The target was a phospholipase/carboxylesterase/thioesterase domain-containing protein from Symbiodiniaceae: MLALLSSQGQEWGIPPERVVLAGFSMGGTVAAWTALQVPRSLAGLLLFGTEGLSFTGGWASPKTLTGPGSEWATGADGLQVLQCHGREDSLCPIGFATTCADELRQLGCSVRSLAFRGVGHALSADMIDEAKTWLRQRLPSI

The starting binder was a nanobody, numbered here sequentially along its chain: QVQLQESGGGLVQAGGSLRLSCAASGNTSSFPLMGWYRQAPGKEREFVAAINQNGKSRYADSVKGRFTISRDNAKNTVYLQMNSLKPEDTAVYYCASSFFLYWGQGTQVTVSS

In silico complex, binder last:
Amino acid sequence: MLALLSSQGQEWGIPPERVVLAGFSMGGTVAAWTALQVPRSLAGLLLFGTEGLSFTGGWASPKTLTGPGSEWATGADGLQVLQCHGREDSLCPIGFATTCADELRQLGCSVRSLAFRGVGHALSADMIDEAKTWLRQRLPSI
Amino acid sequence: QVQLQESGGGLVQAGGSLRLSCAASGNTSSFPLMGWYRQAPGKEREFVAAINQNGKSRYADSVKGRFTISRDNAKNTVYLQMNSLKPEDTAVYYCASSFFLYWGQGTQVTVSS
Repeated sequence: MLALLSSQGQEWGIPPERVVLAGFSMGGTVAAWTALQVPRSLAGLLLFGTEGLSFTGGWASPKTLTGPGSEWATGADGLQVLQCHGREDSLCPIGFATTCADELRQLGCSVRSLAFRGVGHALSADMIDEAKTWLRQRLPSI
Repeated sequence: QVQLQESGGGLVQAGGSLRLSCAASGNTSSFPLMGWYRQAPGKEREFVAAINQNGKSRYADSVKGRFTISRDNAKNTVYLQMNSLKPEDTAVYYCASSFFLYWGQGTQVTVSS
């Protein structure tokens, strides 16, 4: 994923500041891990029903992401995150979303967390509507 | 390419104990997180416990202090020790990989009063 983001940025002239990564469940964990390793903060990170990063991804601190010889510095600093989670998610209990948000904030991200009543481990229309509104703020018209 | 096989379910009286096993075969390098889930009749499948590659564990609030998850990485096996069983623990118990891509067939646990 990191090599693809770098390649598309150079080929298509799309700067990282115009890229939002998104994922559902474990796809959100991969998206978050990728976003934190980009040398510059992306326009945003969008998480749906996502599990805790350190429990699933195995990192414990910001230093784990920037190890010796890494060009992946503090991509987390100022990264805007929208987190959407079903309040009735029985597969990924909402406490895991709380842990995920706290971990991202410790890394320097700005996290907005939304909980959706009547939603399990799924994408809902209300989640998508909130994501659309947030995306318009993160990716203003060119 | 990955198969998960549960064993150790059965009928037990309330207050009793059972130990579930989940043996994984195939490409085990993709198992950073393994978990147990359960489904009672007429209910959605729910999280019970999970263990990561480092041996750290998480539990649903309803089982904390009664259930213990563990893993043996050399055997690619995850265990669930269930103590102080209650009738409310009656369900089919499923083992799953970290991506929910692979599920076992389930093992029935029945707790009689």

The site combined helical target residues, including Met26, Phe55, Thr56 and Phe96, with loops carrying Glu51, Gly58 and Ser90 through Pro93. The binder's Leu33, Ala50, Asn52 and Arg58 gathered around target Phe55. Its framework residues Tyr37, Arg45 and Phe47 met the Ser90 loop, while CDR3 reached Met26 and Cys92.

Every structure and outcome here was computed, and none was measured. Each variant was compared with the reference, the best design up to that point. Mutations always refer to the binder.

The first variant changed Arg58 to Asn, Phe99 to Arg and Phe100 to Tyr. Arg58 had rested on target Phe55 and Phe96, Phe99 on Met26, and Phe100 on Cys92. These mutations left the predicted hold far looser. No reliable pose emerged, so the cause was uncertain, but shortening one side chain and charging another may have cost nonpolar contact.

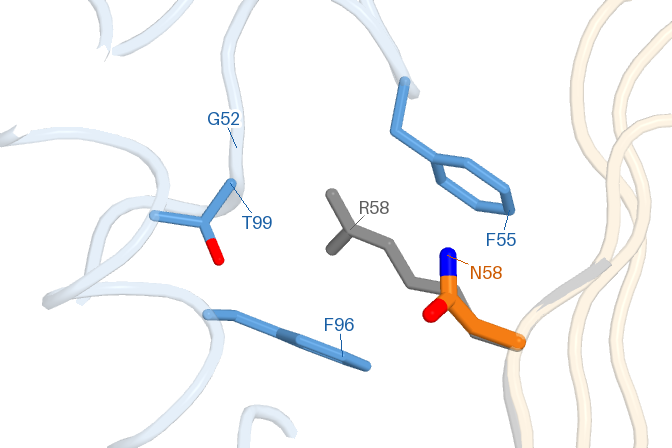
Arg58 to Asn, overlaid on the reference pose near target Phe55 and Phe96, with the old side chain gray, the new one orange and target residues blue. Throughout, dashed lines are the polar contacts of just the one model drawn; only those that persist from model to model count as bonds in the text.

The next variant combined Ser57 to Thr, Arg58 to Glu and Phe100 to Gly. Ser57 had only grazed target Phe55, while Arg58 and Phe100 made the contacts just described. Were this set adopted, the target was expected to be held far more weakly. The complex could not be placed with confidence. Reversing a charge and deleting an aromatic ring were both plausible causes.

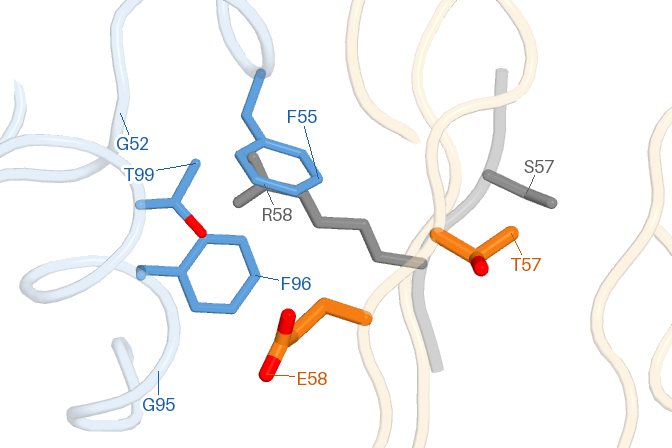
Arg58 to Glu and Ser57 to Thr, near target Phe55 and Phe96.

Then came Ala50 to Phe with Ser57 to Ala, both in CDR2. Ala50 had sat against target Phe55, which Ser57 merely brushed. Per the model, the pair probably lowered affinity sharply. There was no dependable pose, but a rigid ring may have been too bulky where a methyl group had fitted.

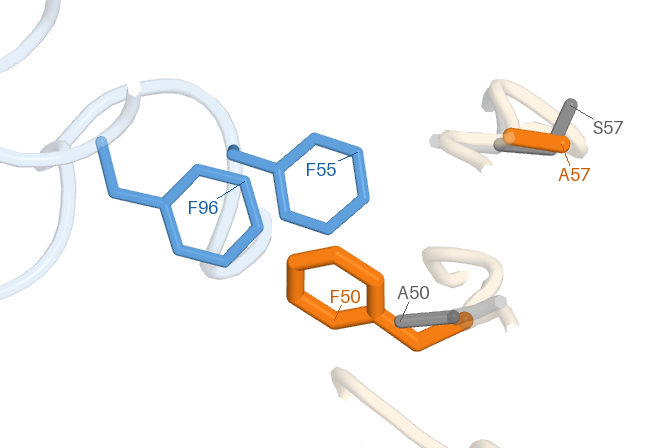
Ala50 to Phe and Ser57 to Ala, beside target Phe55 and Phe96.

Ser57 to Ala was also tried with Phe99 to Tyr and Phe100 to Tyr, whose original rings touched target Met26 and Cys92. The predicted hold stayed about as it was, and the reference was kept. Tyr99 reached Thr29 and Thr56 as well as Met26, but Tyr100 had no lasting contact, so a gain may have offset a loss. Ala57 still grazed Phe55, and its apparent harmlessness pointed to Phe50 as the previous variant's problem.

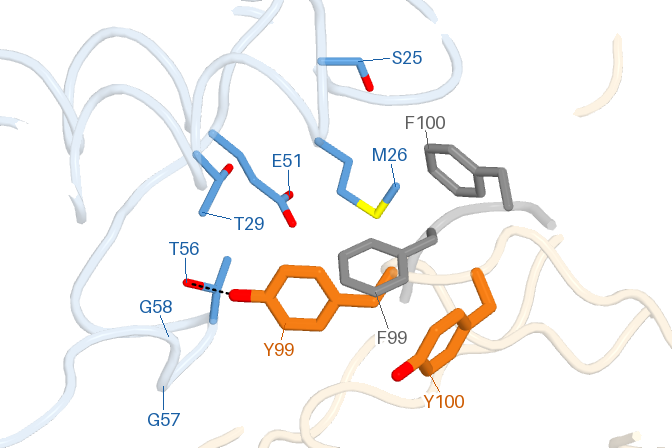
Phe99 to Tyr and Phe100 to Tyr, with target Met26, Thr29 and Thr56.

The following variant paired Arg58 to Asp with Phe99 to Tyr, replacing the side chains on target Phe55 and Phe96 and on Met26. With these, the target was predicted to be held much more weakly, and the pose was unresolved. Since Tyr99 had just been tolerated, suspicion fell on aspartate, a short, acidic substitute for a side chain that could lie along aromatic rings.

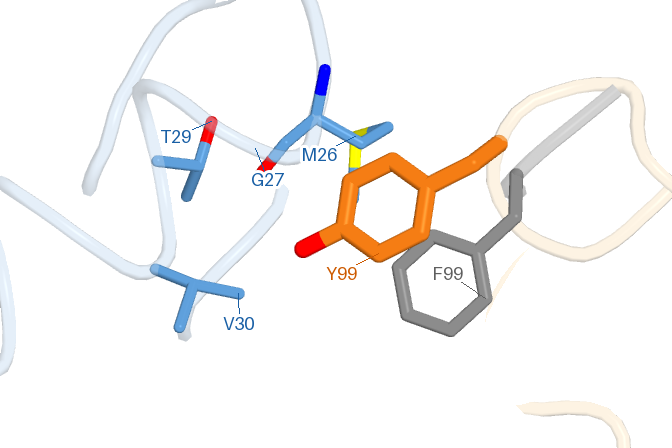
Phe99 to Tyr, overlaid on the reference pose near target Met26 and Thr29.

Next were Phe31 to Val in CDR1 and Asn54 to Ile in CDR2, neither original residue being in steady contact with the target. The model suggested that they boosted affinity, and this variant became the reference. The new side chains made no steady contact either, so direct contacts did not explain the gain. In this reference, though, Arg58 formed a salt bridge with target Glu51, Phe99 also touched Thr56, and Gln53 lay against Gly58.

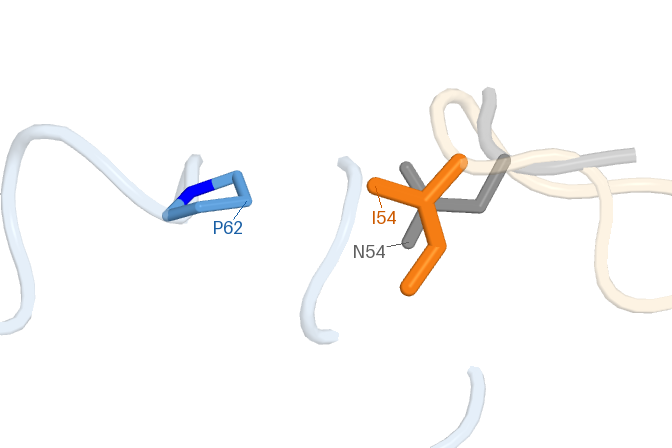
Asn54 to Ile, shown with target Pro62.

On that background, Pro32 to Phe was combined with Ile51 to Tyr. Pro32 had no regular target partner, and Ile51 barely reached target Phe55. The mutations left the modelled grip much looser, with no trustworthy pose. Proline restricts a loop's backbone, and this isoleucine usually faces into a nanobody's fold, so either replacement might have disturbed the binding loops.

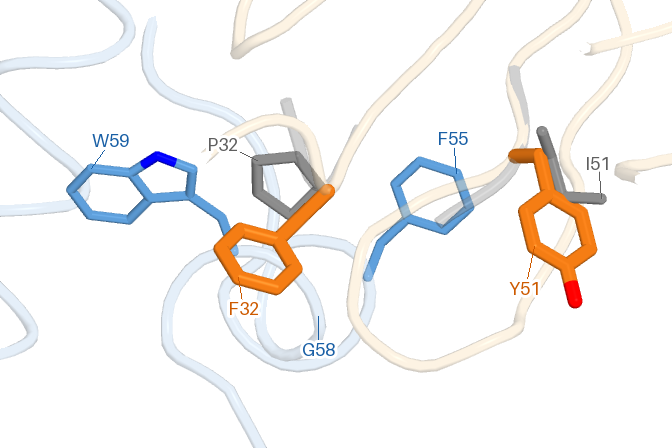
Pro32 to Phe and Ile51 to Tyr, overlaid on the reference pose near target Phe55, Gly58 and Trp59.

Another variant changed Asn52 to Phe and Arg58 to Tyr. Asn52 had touched target Phe55 and hydrogen-bonded to its backbone, while Arg58 linked Glu51, Phe55 and Phe96. If these were adopted, the expected hold would be far weaker. No convincing pose was found. Presumably the added rings could not make up for the hydrogen bond and the charge pair.

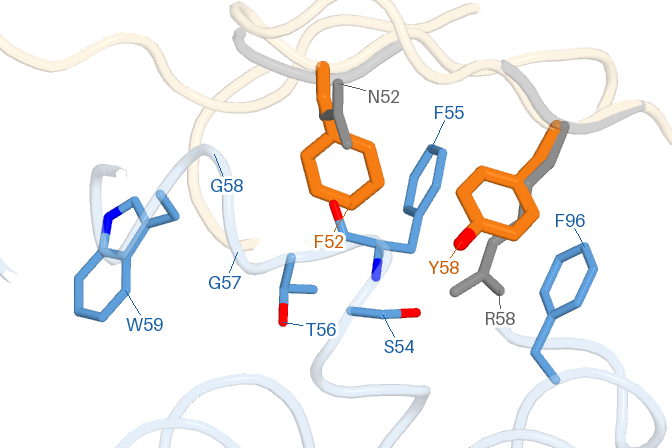
Arg58 to Tyr and Asn52 to Phe, overlaid on the reference pose near target Phe55 and Phe96.

Ala50 to Leu, Asn52 to Val and Arg58 to Phe then altered three of target Phe55's neighbors together. By the model's account, affinity probably fell steeply. The binder shifted its pose. Leu50 and Phe58 still touched Phe55, but Val52 only skimmed Ser54, and the backbone hydrogen bond, the salt bridge and position 58's contact with Phe96 were gone.

Elsewhere, binder Tyr37 gained a hydrogen bond to the Leu91 backbone and Phe99 reached Thr29 and Trp59, while Arg45 lost its packing on Leu91. The likely lesson was that nonpolar contact around Phe55 could not substitute for the polar links that positioned the binder.

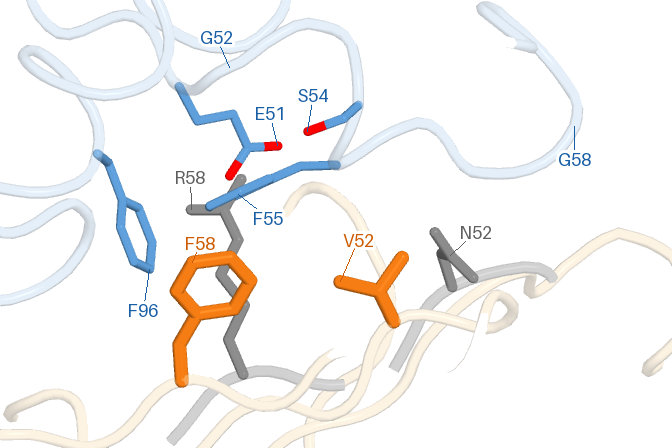
Arg58 to Phe and Asn52 to Val, with target Glu51, Ser54, Phe55 and Phe96.

Leu33 to Ile came with Arg58 to His. Both original residues had lain against target Phe55, with Arg58 also reaching Phe96 and Glu51. The computed hold was far looser, and the pose was uncertain. Histidine is shorter than arginine and mostly uncharged, so it probably could not keep the salt bridge, though isoleucine's different branching may also have mattered.

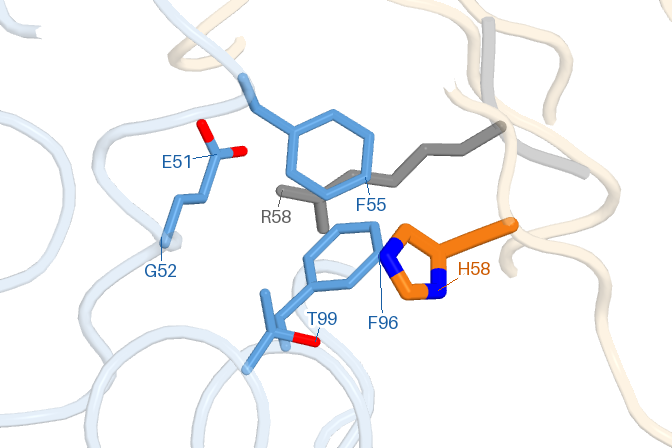
Arg58 to His, near target Glu51, Phe55 and Phe96.

The next pair was Arg58 to Ile and Phe99 to Lys, replacing target Glu51's charged partner and the ring on Met26 and Thr56. With this pair, the target was expected to be bound far more weakly. No pose was well supported. Supplying a positive charge from CDR3 apparently did not compensate for losing the arginine and the ring.

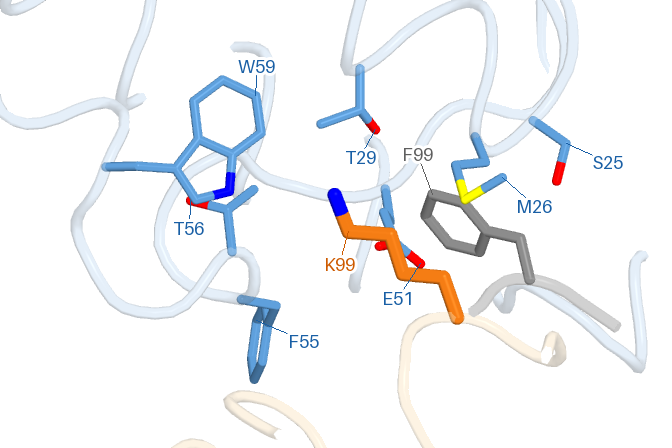
Phe99 to Lys, with target Met26, Glu51 and Thr56.

Then Pro32 to Tyr, Gln53 to Trp and Arg58 to Glu were made together. Pro32 had no stable contact, Gln53 rested on target Gly58, and Arg58 paired with Glu51. Predicted affinity dropped sharply, and the model offered no reliable pose. Glutamate facing Glu51 would be expected to repel it, although the two bulky additions could have contributed.

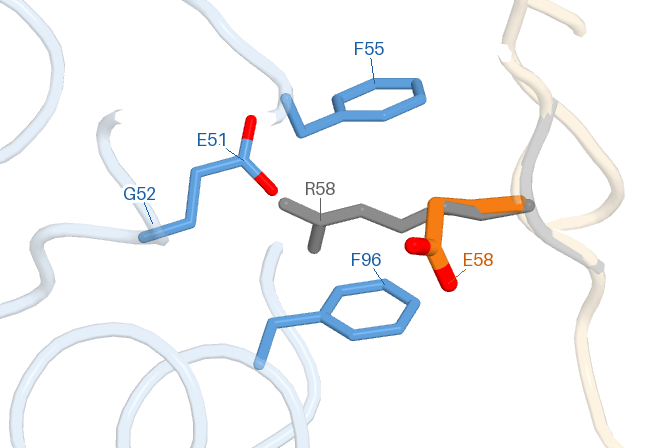
Arg58 to Glu, overlaid on the reference pose near target Glu51, Phe55 and Phe96.

Another combination was Ser30 to Ile, Ser98 to Trp and Phe99 to Tyr. Ser30 had no consistent contact, Ser98 hardly touched target Met26, and Phe99 lay on Met26 and Thr56. These left the predicted hold tighter, and all three were carried into the new reference.

Ile30 made no steady contact, but Trp98 settled against Met26, whose flexible, sulfur-containing side chain suits aromatic partners. Tyr99 kept the old contacts, packed against Glu51, and hydrogen-bonded to Thr56 and to both the side chain and backbone of Glu51. Both rings plausibly helped, though neither was tested alone, and Tyr99 had earlier appeared in a variant that brought no gain.

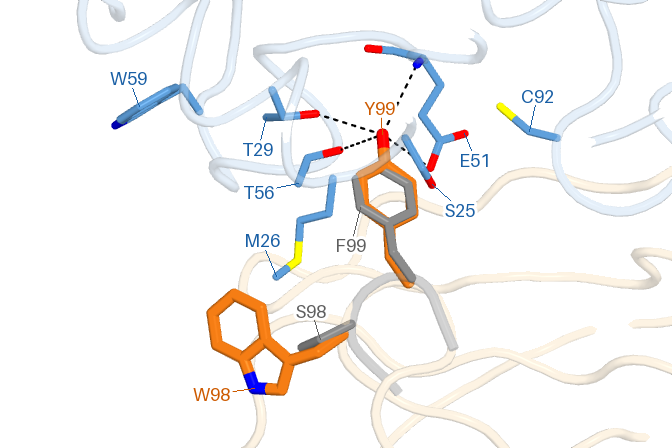
Phe99 to Tyr and Ser98 to Trp, with target Met26, Glu51 and Thr56.

From there came Ile54 to Leu, Arg58 to Glu and Tyr99 to Met. Ile54 by now touched target Gly58, and both Arg58 and Tyr99 engaged Glu51. Were these adopted, the modelled hold would be much weaker. The pose could not be determined, but the mutations removed both of those polar partners of Glu51 and put a like charge nearby, a probable explanation.

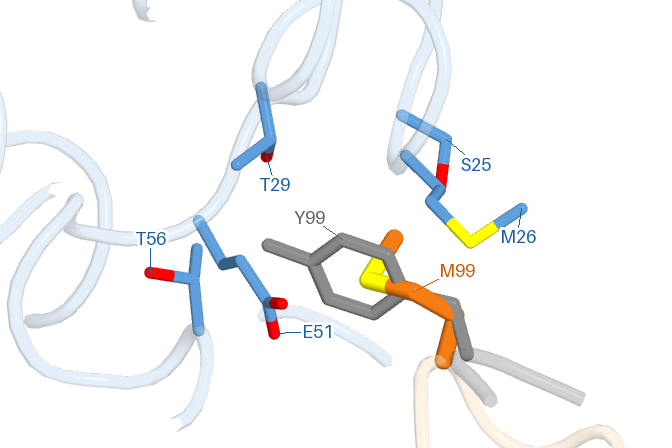
Tyr99 to Met, with target Met26, Glu51 and Thr56.

Ser29 to Pro was paired with Ala50 to Met. Ser29 had no lasting target contact, while Ala50 sat against target Phe55. Per the model, these probably raised affinity, and the variant became the reference. Pro29 made no steady contact, and Met50 packed against Phe55. Binder Gln53 gained hydrogen bonds to the backbones of Thr56 and Gly58, while Tyr99 lost its bond to the Glu51 backbone.

Unbranched, flexible methionine may have fitted where phenylalanine, and perhaps leucine, fitted poorly. Proline may also have steadied CDR1, and the two effects were not separated.

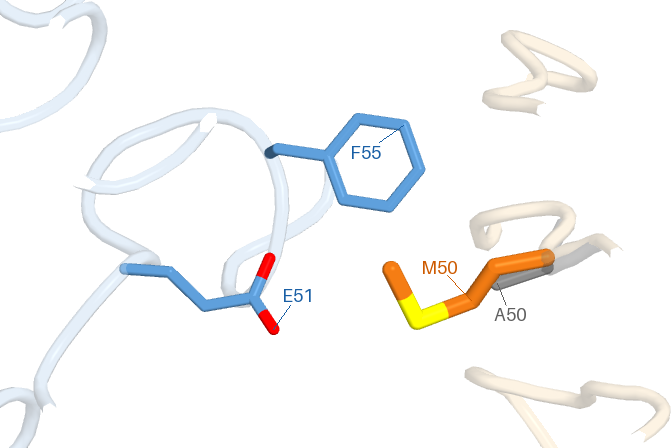
Ala50 to Met, beside target Glu51 and Phe55.

That variant was the best overall, with a confidently modelled interface and far stronger predicted binding than the starting nanobody. It carried Pro29, Ile30, Val31, Met50, Ile54, Trp98 and Tyr99.

Its sequence was: QVQLQESGGGLVQAGGSLRLSCAASGNTPIVPLMGWYRQAPGKEREFVAMINQIGKSRYADSVKGRFTISRDNAKNTVYLQMNSLKPEDTAVYYCASWYFLYWGQGTQVTVSS

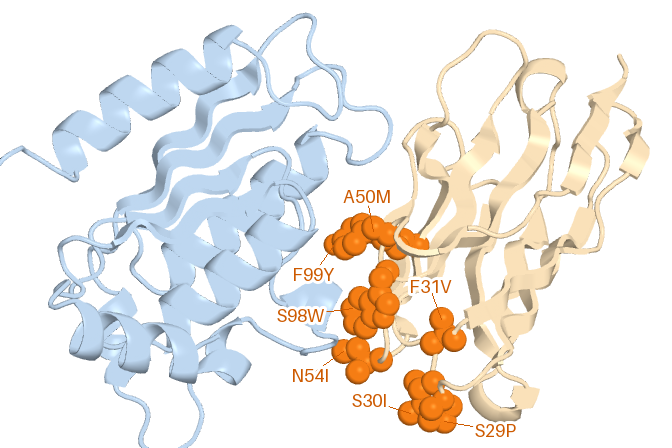
The final complex, with the target pale blue, the binder pale orange and the side chains that differ from the start as orange spheres.

Taken together, the predictions favored surrounding target Phe55 with nonpolar contact from binder Leu33 and Met50 while keeping the polar links: Asn52 and Gln53 to the target backbone, and the long, positive Arg58 to Glu51 beside Phe55 and Phe96. In CDR3 they favored aromatic residues, with Trp98 on Met26, Tyr99 adding a hydrogen bond to Thr56, and Phe100 against Leu91, Cys92 and His121. Framework Tyr37, Arg45 and Phe47 supported the Ser90 loop in the final design, but were never varied.

The predictions argued most consistently against replacing Arg58, since every variant that did so fared far worse, although always alongside other mutations. With the same caveat, they disfavored rings at binder positions 32 and 50 through 53, nonpolar replacements for Asn52, and giving up the aromatic side chain at 99.